# Shaping a nanobody against a histidine kinase domain

The target is a signal transduction histidine kinase dimerisation/phosphoacceptor domain-containing protein, or possibly one domain of it.

Target sequence: MAAADPGPPAARDEPWPSAPEERLTRLVHDLRTPLTIVSGFADLLRRRSDLTEEQRAEYLTRLGDAATDLRAILDSERADRLG

Starting nanobody: EVQLLESGGGLVQPGGSLRLSCAASGFRFRGSLMSWVRQAPGKGPEWVSGIRGFSGITYYADSVQGRFTISRDNSKNTLYLQMNSLRAEDTAVYYCARRADYAAYYPSDLSNIDSRGQGTLVTVSS

Co-folded model of the target and the binder:
């Protein structure tokens, strides 16, 4: 008896395009939003002196999560290209 | 134009399960932070769960943590919500929602939804 398929992970992604120009276009588009988020929270953390410890921790978590998106995009492209 | 179409709602007894789906089109689904939001009759909207577009990091309201599971398939432009151990207080219309950019982006902040579907009704009643 084969093990049942555990179902999809939390997120599933598309295959990368094979043409270099299309790959670059996707890469630039994918990176834009999480980079904007990282920059925005970094800016907010620098400017706000009135944050509670809880608010500061939450904002750092959101910044870290967006940075993880950046890493996931780059790792996905590299894995596809080298595979 | 942006389209979000929820499905999978229905009538279920307490303790039961339902799986909601949301078909998305008209925007770049893969990069979007997606959420489920619910609205019980006569109440304001309540954020339920969210999932990031690339890393798949998930977020849950305390009221559903451990019972609901959000997921997405970027190749099918589809968002899912698996709801287990349903309770009467889970009765609501459930909406699939796209979140605006970062400045608007606390998981629980409903003011930052820029698109949502028509909703699917979930009724939990004995």
């Amino acid at each position: 008896m084969a093990a049942a398929d555990p179902g999809p992970p939390a997120a599933r992604d598309e295959p990368w395009p094979s043409a270099p120009e299309e790959r670059l276009t996707r890469l630039v588009h994918d990176l834009r939003t999480p980079l904007t988020i990282v920059s925005g929270f970094a800016d907010l953390l620098r400017r706000r002196s009135d944050l509670t410890e809880e608010q500061r921790a939450e904002y750092l978590t959101r910044l870290g999560d967006a940075a993880t998106d950046l890493r996931a995009i780059l790792d996905s492209e590299r894995a596809d290209r080298l595979g | 134009e942006v389209q979000l179409l929820e499905s999978g709602g229905g009538l279920v007894q307490p303790g039961g399960s339902l799986r909601l789906s949301c078909a998305a089109s008209g925007f770049r689904f893969r990069g979007s932070l997606m959420s489920w939001v619910r609205q019980a009759p006569g109440k304001g909207p309540e954020w339920v769960s969210g999932i990031r577009g690339f890393s798949g990091i998930t977020y849950y309201a305390d009221s559903v943590q451990g019972r609901f599971t959000i997921s997405r398939d970027n190749s099918k432009n589809t968002l899912y919500l698996q709801m287990n151990s349903l309770r009467a207080e889970d009765t609501a219309v459930y909406y699939c929602a796209r979140r605006a950019d970062y400045a608007a982006y606390y998981p629980s902040d409903l003011s930052n939804i820029d698109s949502r579907g028509q909703g699917t009704l979930v009724t939990v009643s004995s």

The site is mostly helical. It includes the target's acidic D30, D65 and D69 and nonpolar P34, I37, F41 and I73, along with a loop from A11 to E14. Numbering is sequential along each chain, not by an antibody scheme, and every mutation is in the binder. All structures and outcomes here are computed rather than measured.

## Candidate 1

Q: A104, in CDR3, has no lasting contact with the target. Does A104L compromise binding relative to the start?

A: No, it is predicted to roughly match it. Leucine only grazes target F41 and L44, probably burying too little surface to matter. We keep the starting design.

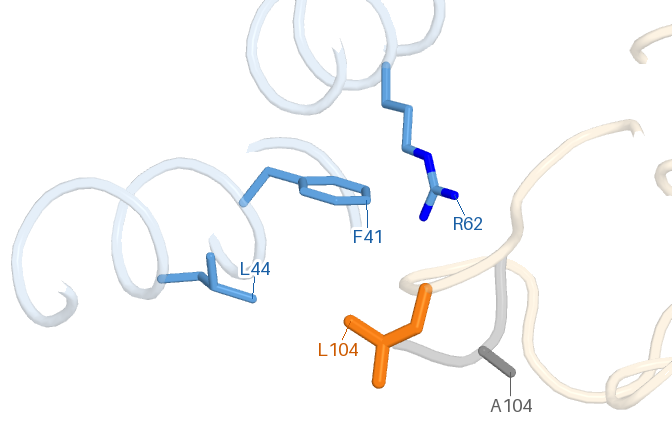
A104L near target F41, L44 and R62, with the old side chain gray, the new one orange and target residues blue. Each close-up shows one of several predicted models, with close polar atoms joined by dashes; a bond that most other predictions lack is treated as absent in the text.

## Candidate 2

Q: In CDR2, R52 forms a salt bridge with target D69, G56 brushes target A10 and A11, and I57 rests on target D65 and T68. Is the R52Y, G56E, I57Y variant worse at binding?

A: Yes, it is predicted to be worse, and it cannot be placed reliably. Removing a positive charge and adding a negative one may suit this acidic surface poorly.

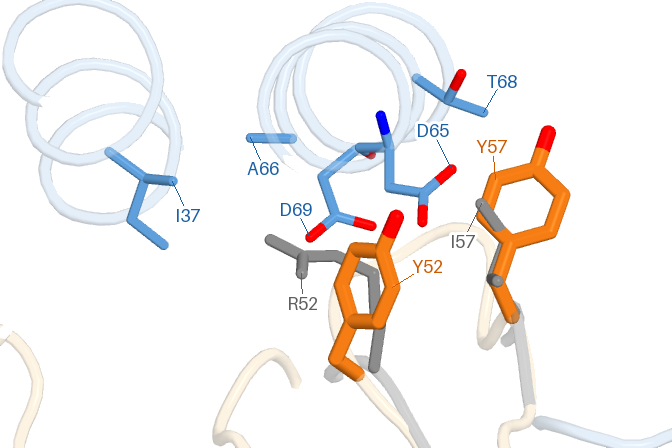
I57Y and R52Y laid onto the earlier pose, near target D65, T68 and D69.

## Candidate 3

Q: R28, in CDR1, lies against target H29 and pairs with target D30. T58 grazes target A10, and A100 has no steady partner. Are R28T, T58A and A100S likely to harm binding?

A: No, they are predicted to help, and we carry them forward. None of the new residues holds the target, but the pose shifts. Binder D101 gains a hydrogen bond to target T33, while binder R72 loses its backbone bonds to target A10 and R12. The reseating may explain the gain.

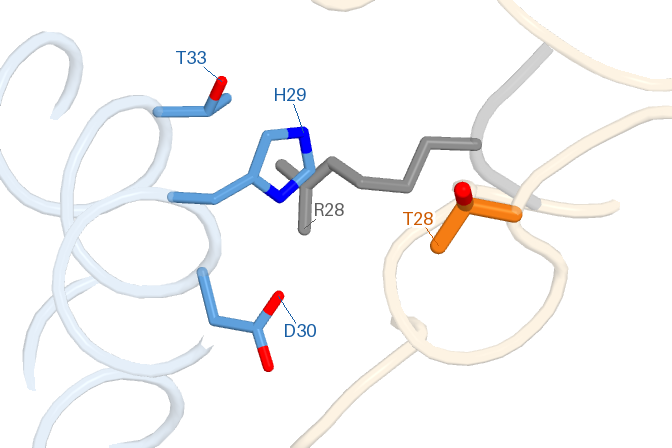
R28T near target H29, D30 and T33.

## Candidate 4

Q: In CDR2, F54 nestles among target D30, P34, D69 and I73, and Y59 hydrogen-bonds to target D65. Is the F54L, Y59R variant a stronger binder?

A: No, it is predicted to be far weaker, with no dependable pose. Losing both aromatic side chains may undermine the loop's fit.

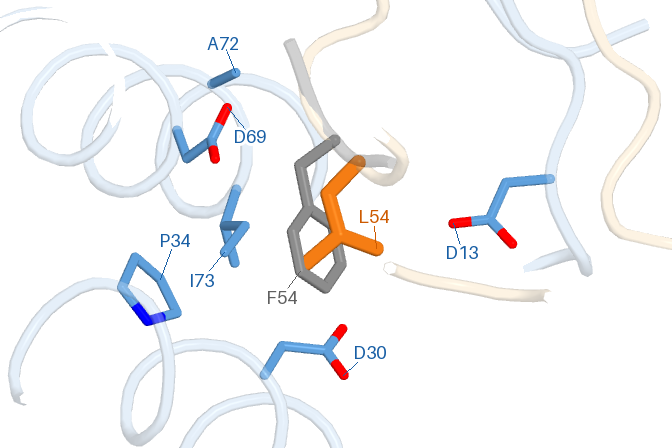
F54L among target D30, P34, D69 and I73.

## Candidate 5

Q: R99, in CDR3, makes no stable target contact. If we introduce R99M, what happens to binding?

A: Predicted binding increases, making this the best design so far. Methionine has no steady partner either, though binder R30 now packs against target E14. The effect seems indirect, and the contacts do not clearly explain it.

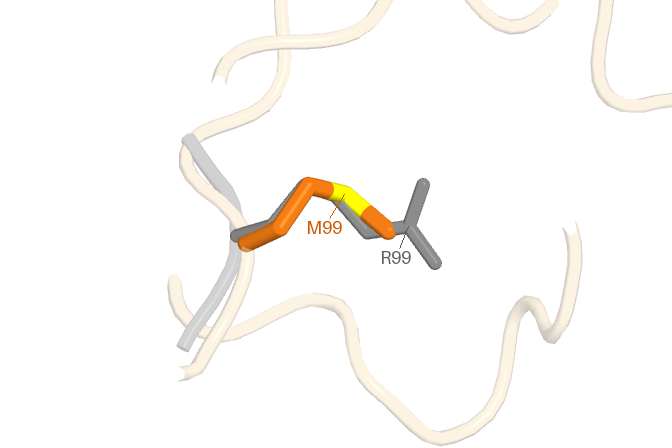
R99M, with no target residue close enough to draw.

## Candidate 6

Q: R30, in CDR1, forms salt bridges with target E14 and D30, S55 hydrogen-bonds to target D69, and S108 touches target M1. If we make R30Y, S55G and S108T, do we lose affinity?

A: Yes, predicted affinity falls sharply, and no convincing pose emerges. Tyrosine lacks the charge and glycine the hydroxyl, so the target's acidic groups probably lose partners.

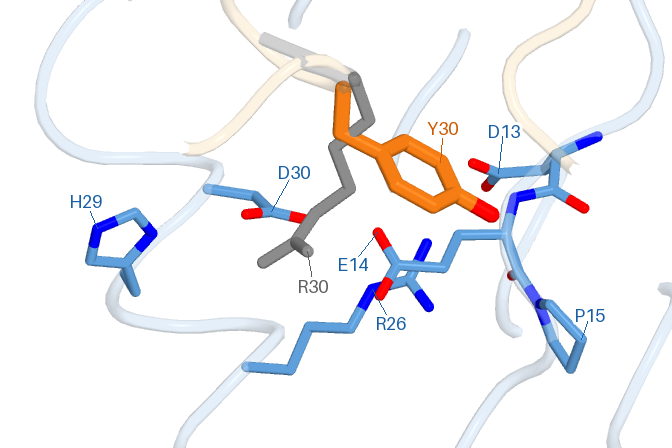
R30Y laid onto the earlier pose, near target E14, R26 and D30.

## Candidate 7

Q: In CDR3, A104 now rests on target I37, while Y106 skims target R62. Do A104L and Y106D compromise binding relative to the best design so far?

A: No, they are a predicted improvement, and both stay. Their partners are unchanged, but leucine may cover I37 better, and aspartate may complement the charge of R62. A104L alone is neutral in the starting design, but the pose has since shifted, so we cannot assign the credit.

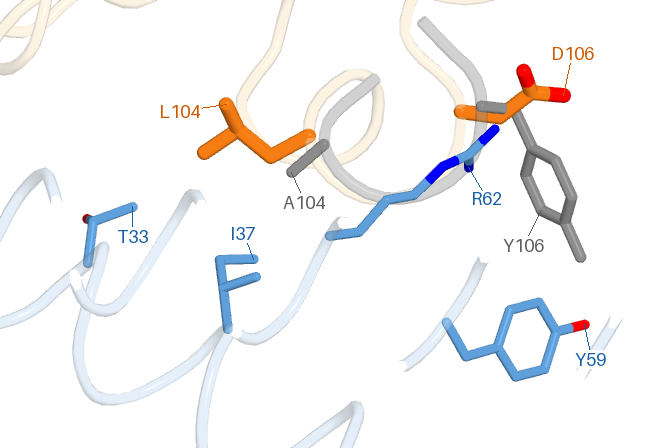
A104L and Y106D near target I37 and R62.

## Candidate 8

Q: I57 sits against target D65 and T68. Is the I57R variant worse at binding than the best design so far?

A: Yes, it is computed to be worse, despite new salt bridges to target D5 and D65. The T68 contact disappears, and the ion pairs may not repay the cost of restraining arginine and stripping away its water.

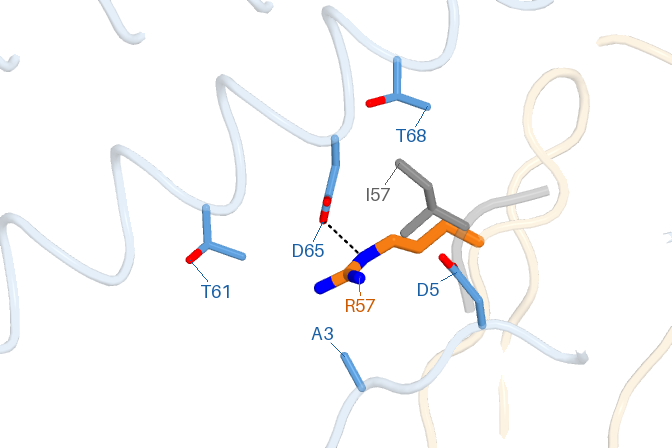
I57R near target D5, D65 and T68.

## Candidate 9

Q: F54 touches target D30, P34, D69 and I73, and L104 meets target I37. Are F54T and L104M likely to be harmful?

A: Yes, the predicted harm is large. Methionine adds contact with target T33, but threonine reaches only target A72 and I73, and binder S55 loses its backbone bond to target D69. Threonine is probably too small to replace the ring.

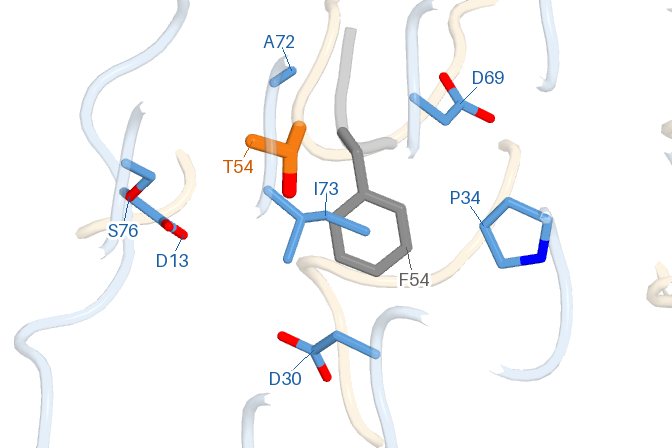
F54T among target D30, P34, D69, A72 and I73.

## Candidate 10

Q: Y59 hydrogen-bonds to target D65, and D101 to target T33. Is the Y59W, D101S variant a stronger binder?

A: No, it is modelled as much weaker. Tryptophan merely brushes target R62 and D65, and serine loses hold of T33. The missing hydrogen bonds are a plausible cause.

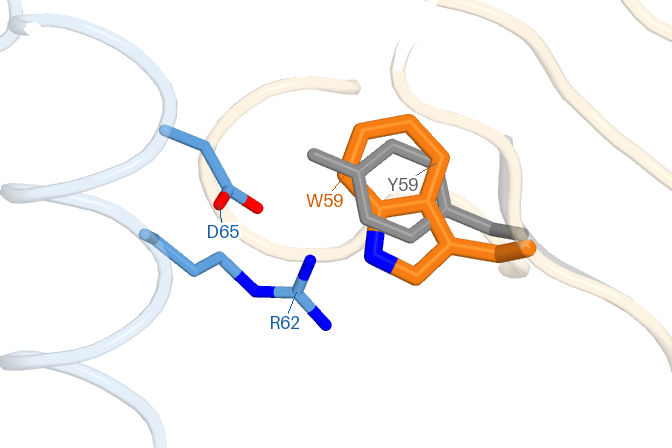
Y59W near target R62 and D65.

## Candidate 11

Q: I57 contacts target D65 and T68. In CDR3, Y105 covers target I37 and F41, and P107 leans on target R62. If we introduce I57L, Y105N and P107A, what happens?

A: Predicted binding decreases. Leucine keeps its partners, but asparagine only grazes the target and alanine loses contact. The pose shifts, breaking binder D101's bond to target T33. The smaller side chains probably support CDR3 less well.

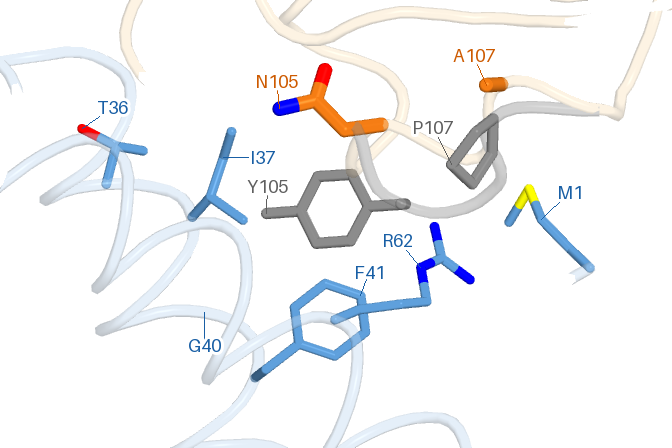
Y105N and P107A near target I37, F41 and R62.

## Candidate 12

Q: Y59 offers its hydrogen bond to target D65. If we make Y59N alone, do we lose affinity?

A: Yes, computed affinity falls. Asparagine can form hydrogen bonds too, but it makes no lasting contact here, presumably because it lacks tyrosine's reach.

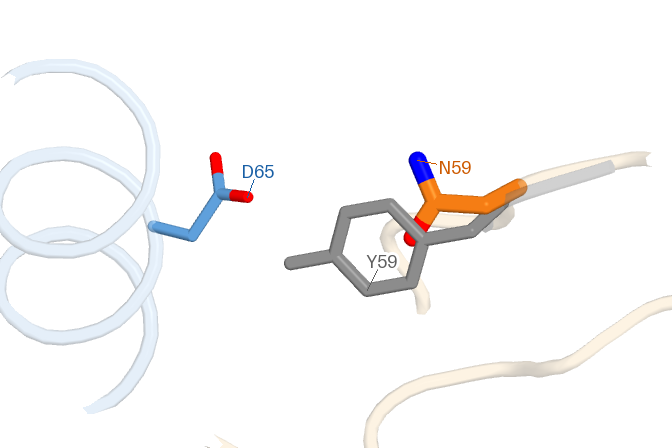
Y59N near target D65.

## Candidate 13

Q: R30 pairs with target E14 and D30, R52 pairs with target D69, and P107 touches target R62. Do R30N, R52I and P107W compromise binding?

A: Yes, severely, by prediction. The nanobody adopts a different pose, with isoleucine against target D43 and the other new residues disengaged. The arginines may help orient the binder.

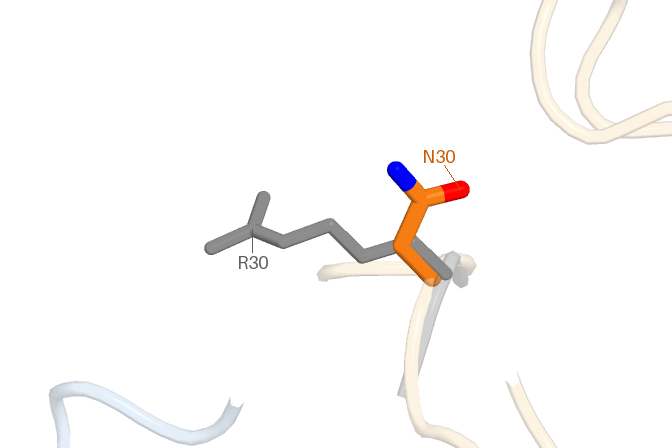
R30N, with the old binder laid onto the new pose and no target residue close enough to draw.

## Candidate 14

Q: F54 occupies the patch around target P34, Y105 covers target I37 and F41, and P107 meets target R62. Is the F54M, Y105F, P107R variant worse at binding?

A: Yes, it is predicted to be far worse. Phenylalanine preserves the packing at 105, but methionine misses P34. Arginine pairs with target E58 while approaching the like-charged R62. The pose shifts and binder D101 loses its hydrogen bond, so several costs may combine.

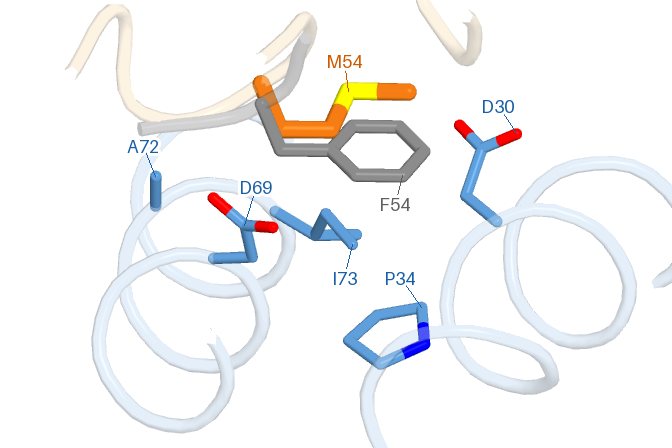
F54M among target D30, P34, D69 and I73.

## Candidate 15

Q: R52 lies along target D65 and D69, forming a salt bridge with the latter. Is R52L likely to be harmful?

A: Yes, it is expected to be very harmful. Leucine touches the same aspartates but cannot pair with them. Although some contacts appear elsewhere, binder F54 loses target P34 and binder Y105 loses target I37. This single mutation suggests that the charge matters.

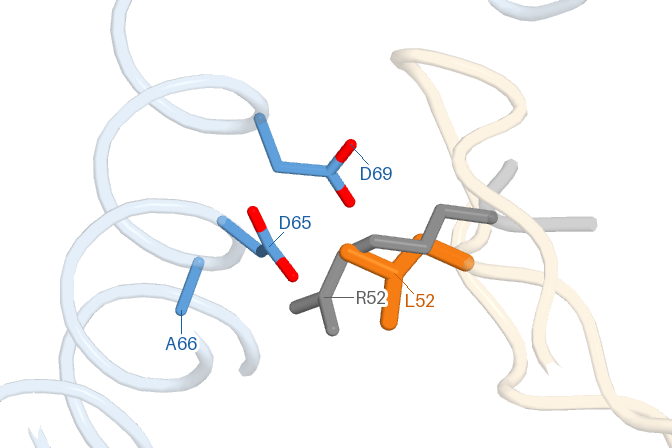
R52L near target D65, A66 and D69.

## Candidate 16

Q: F54 rests among target D30, P34, D69 and I73, and D101 bonds to target T33. Is the F54M, D101K variant a stronger binder?

A: No, it is predicted to be weaker. Methionine again misses P34, and lysine finds no steady partner. Either loss could be responsible.

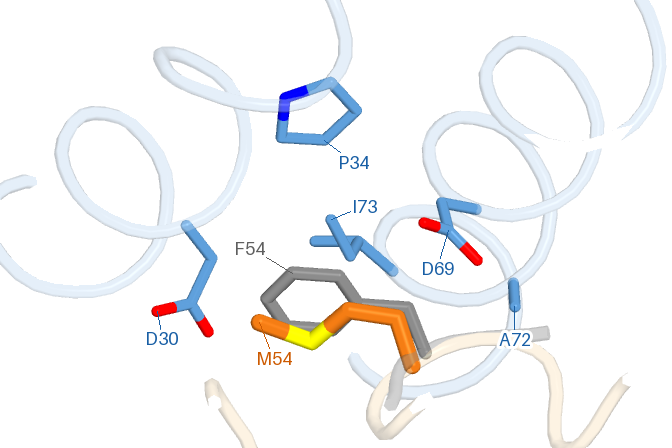
F54M near target P34, A72 and I73.

## Candidate 17

Q: R52 pairs with target D69, Y105 lies on target I37 and F41, and D106 skims target R62. If we make R52P, Y105F and D106R, do we lose affinity?

A: Yes, predicted affinity drops steeply, and the pose is uncertain. Proline cannot form the salt bridge and may distort CDR2, while the new arginine may repel R62.

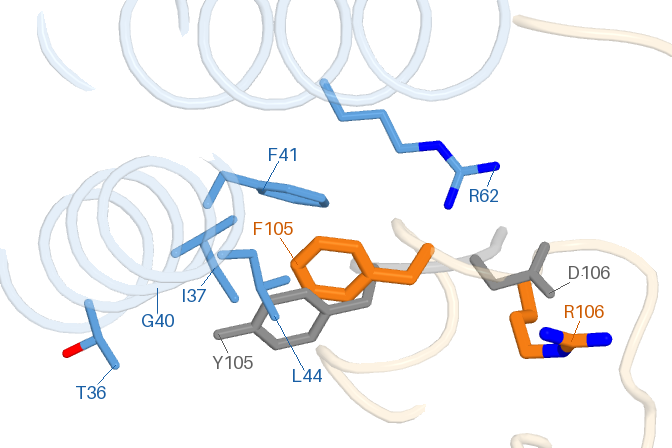
Y105F and D106R laid onto the earlier pose, near target I37, F41 and R62.

## What this target wants

Candidate 7 is the best overall, carrying R28T, T58A, R99M, A100S, A104L and Y106D. It is predicted to bind far better than the start, with a confidently modelled interface.

Final sequence: EVQLLESGGGLVQPGGSLRLSCAASGFTFRGSLMSWVRQAPGKGPEWVSGIRGFSGIAYYADSVQGRFTISRDNSKNTLYLQMNSLRAEDTAVYYCARMSDYALYDPSDLSNIDSRGQGTLVTVSS

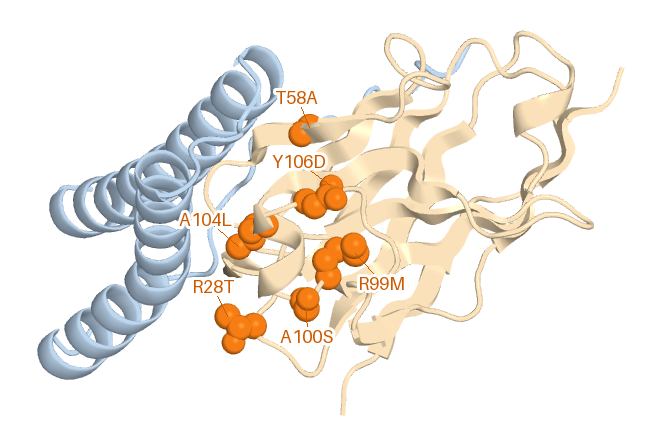
The final complex, with the target pale blue, the binder pale orange and side chains that differ from the start as orange spheres.

The predictions favor arginines at binder positions 30 and 52, the first facing target E14 and D30 and the second target D69. In CDR2, they also favor phenylalanine at 54 against target P34 and I73, a branched nonpolar residue at 57, and the hydroxyls of S55 and Y59 reaching target D69 and D65.

In CDR3, they favor methionine over arginine at 99, aspartate at 101 for target T33, L104 and Y105 over the target's I37 and F41 patch, and D106 and P107 beside target R62. Many of these preferences rest on combined mutations, with the clearest evidence at 52, 57, 59 and 99.

They disfavor removing the salt-bridging arginines at 30 and 52, shrinking the interface aromatics, and adding positive charge simply because the target is acidic.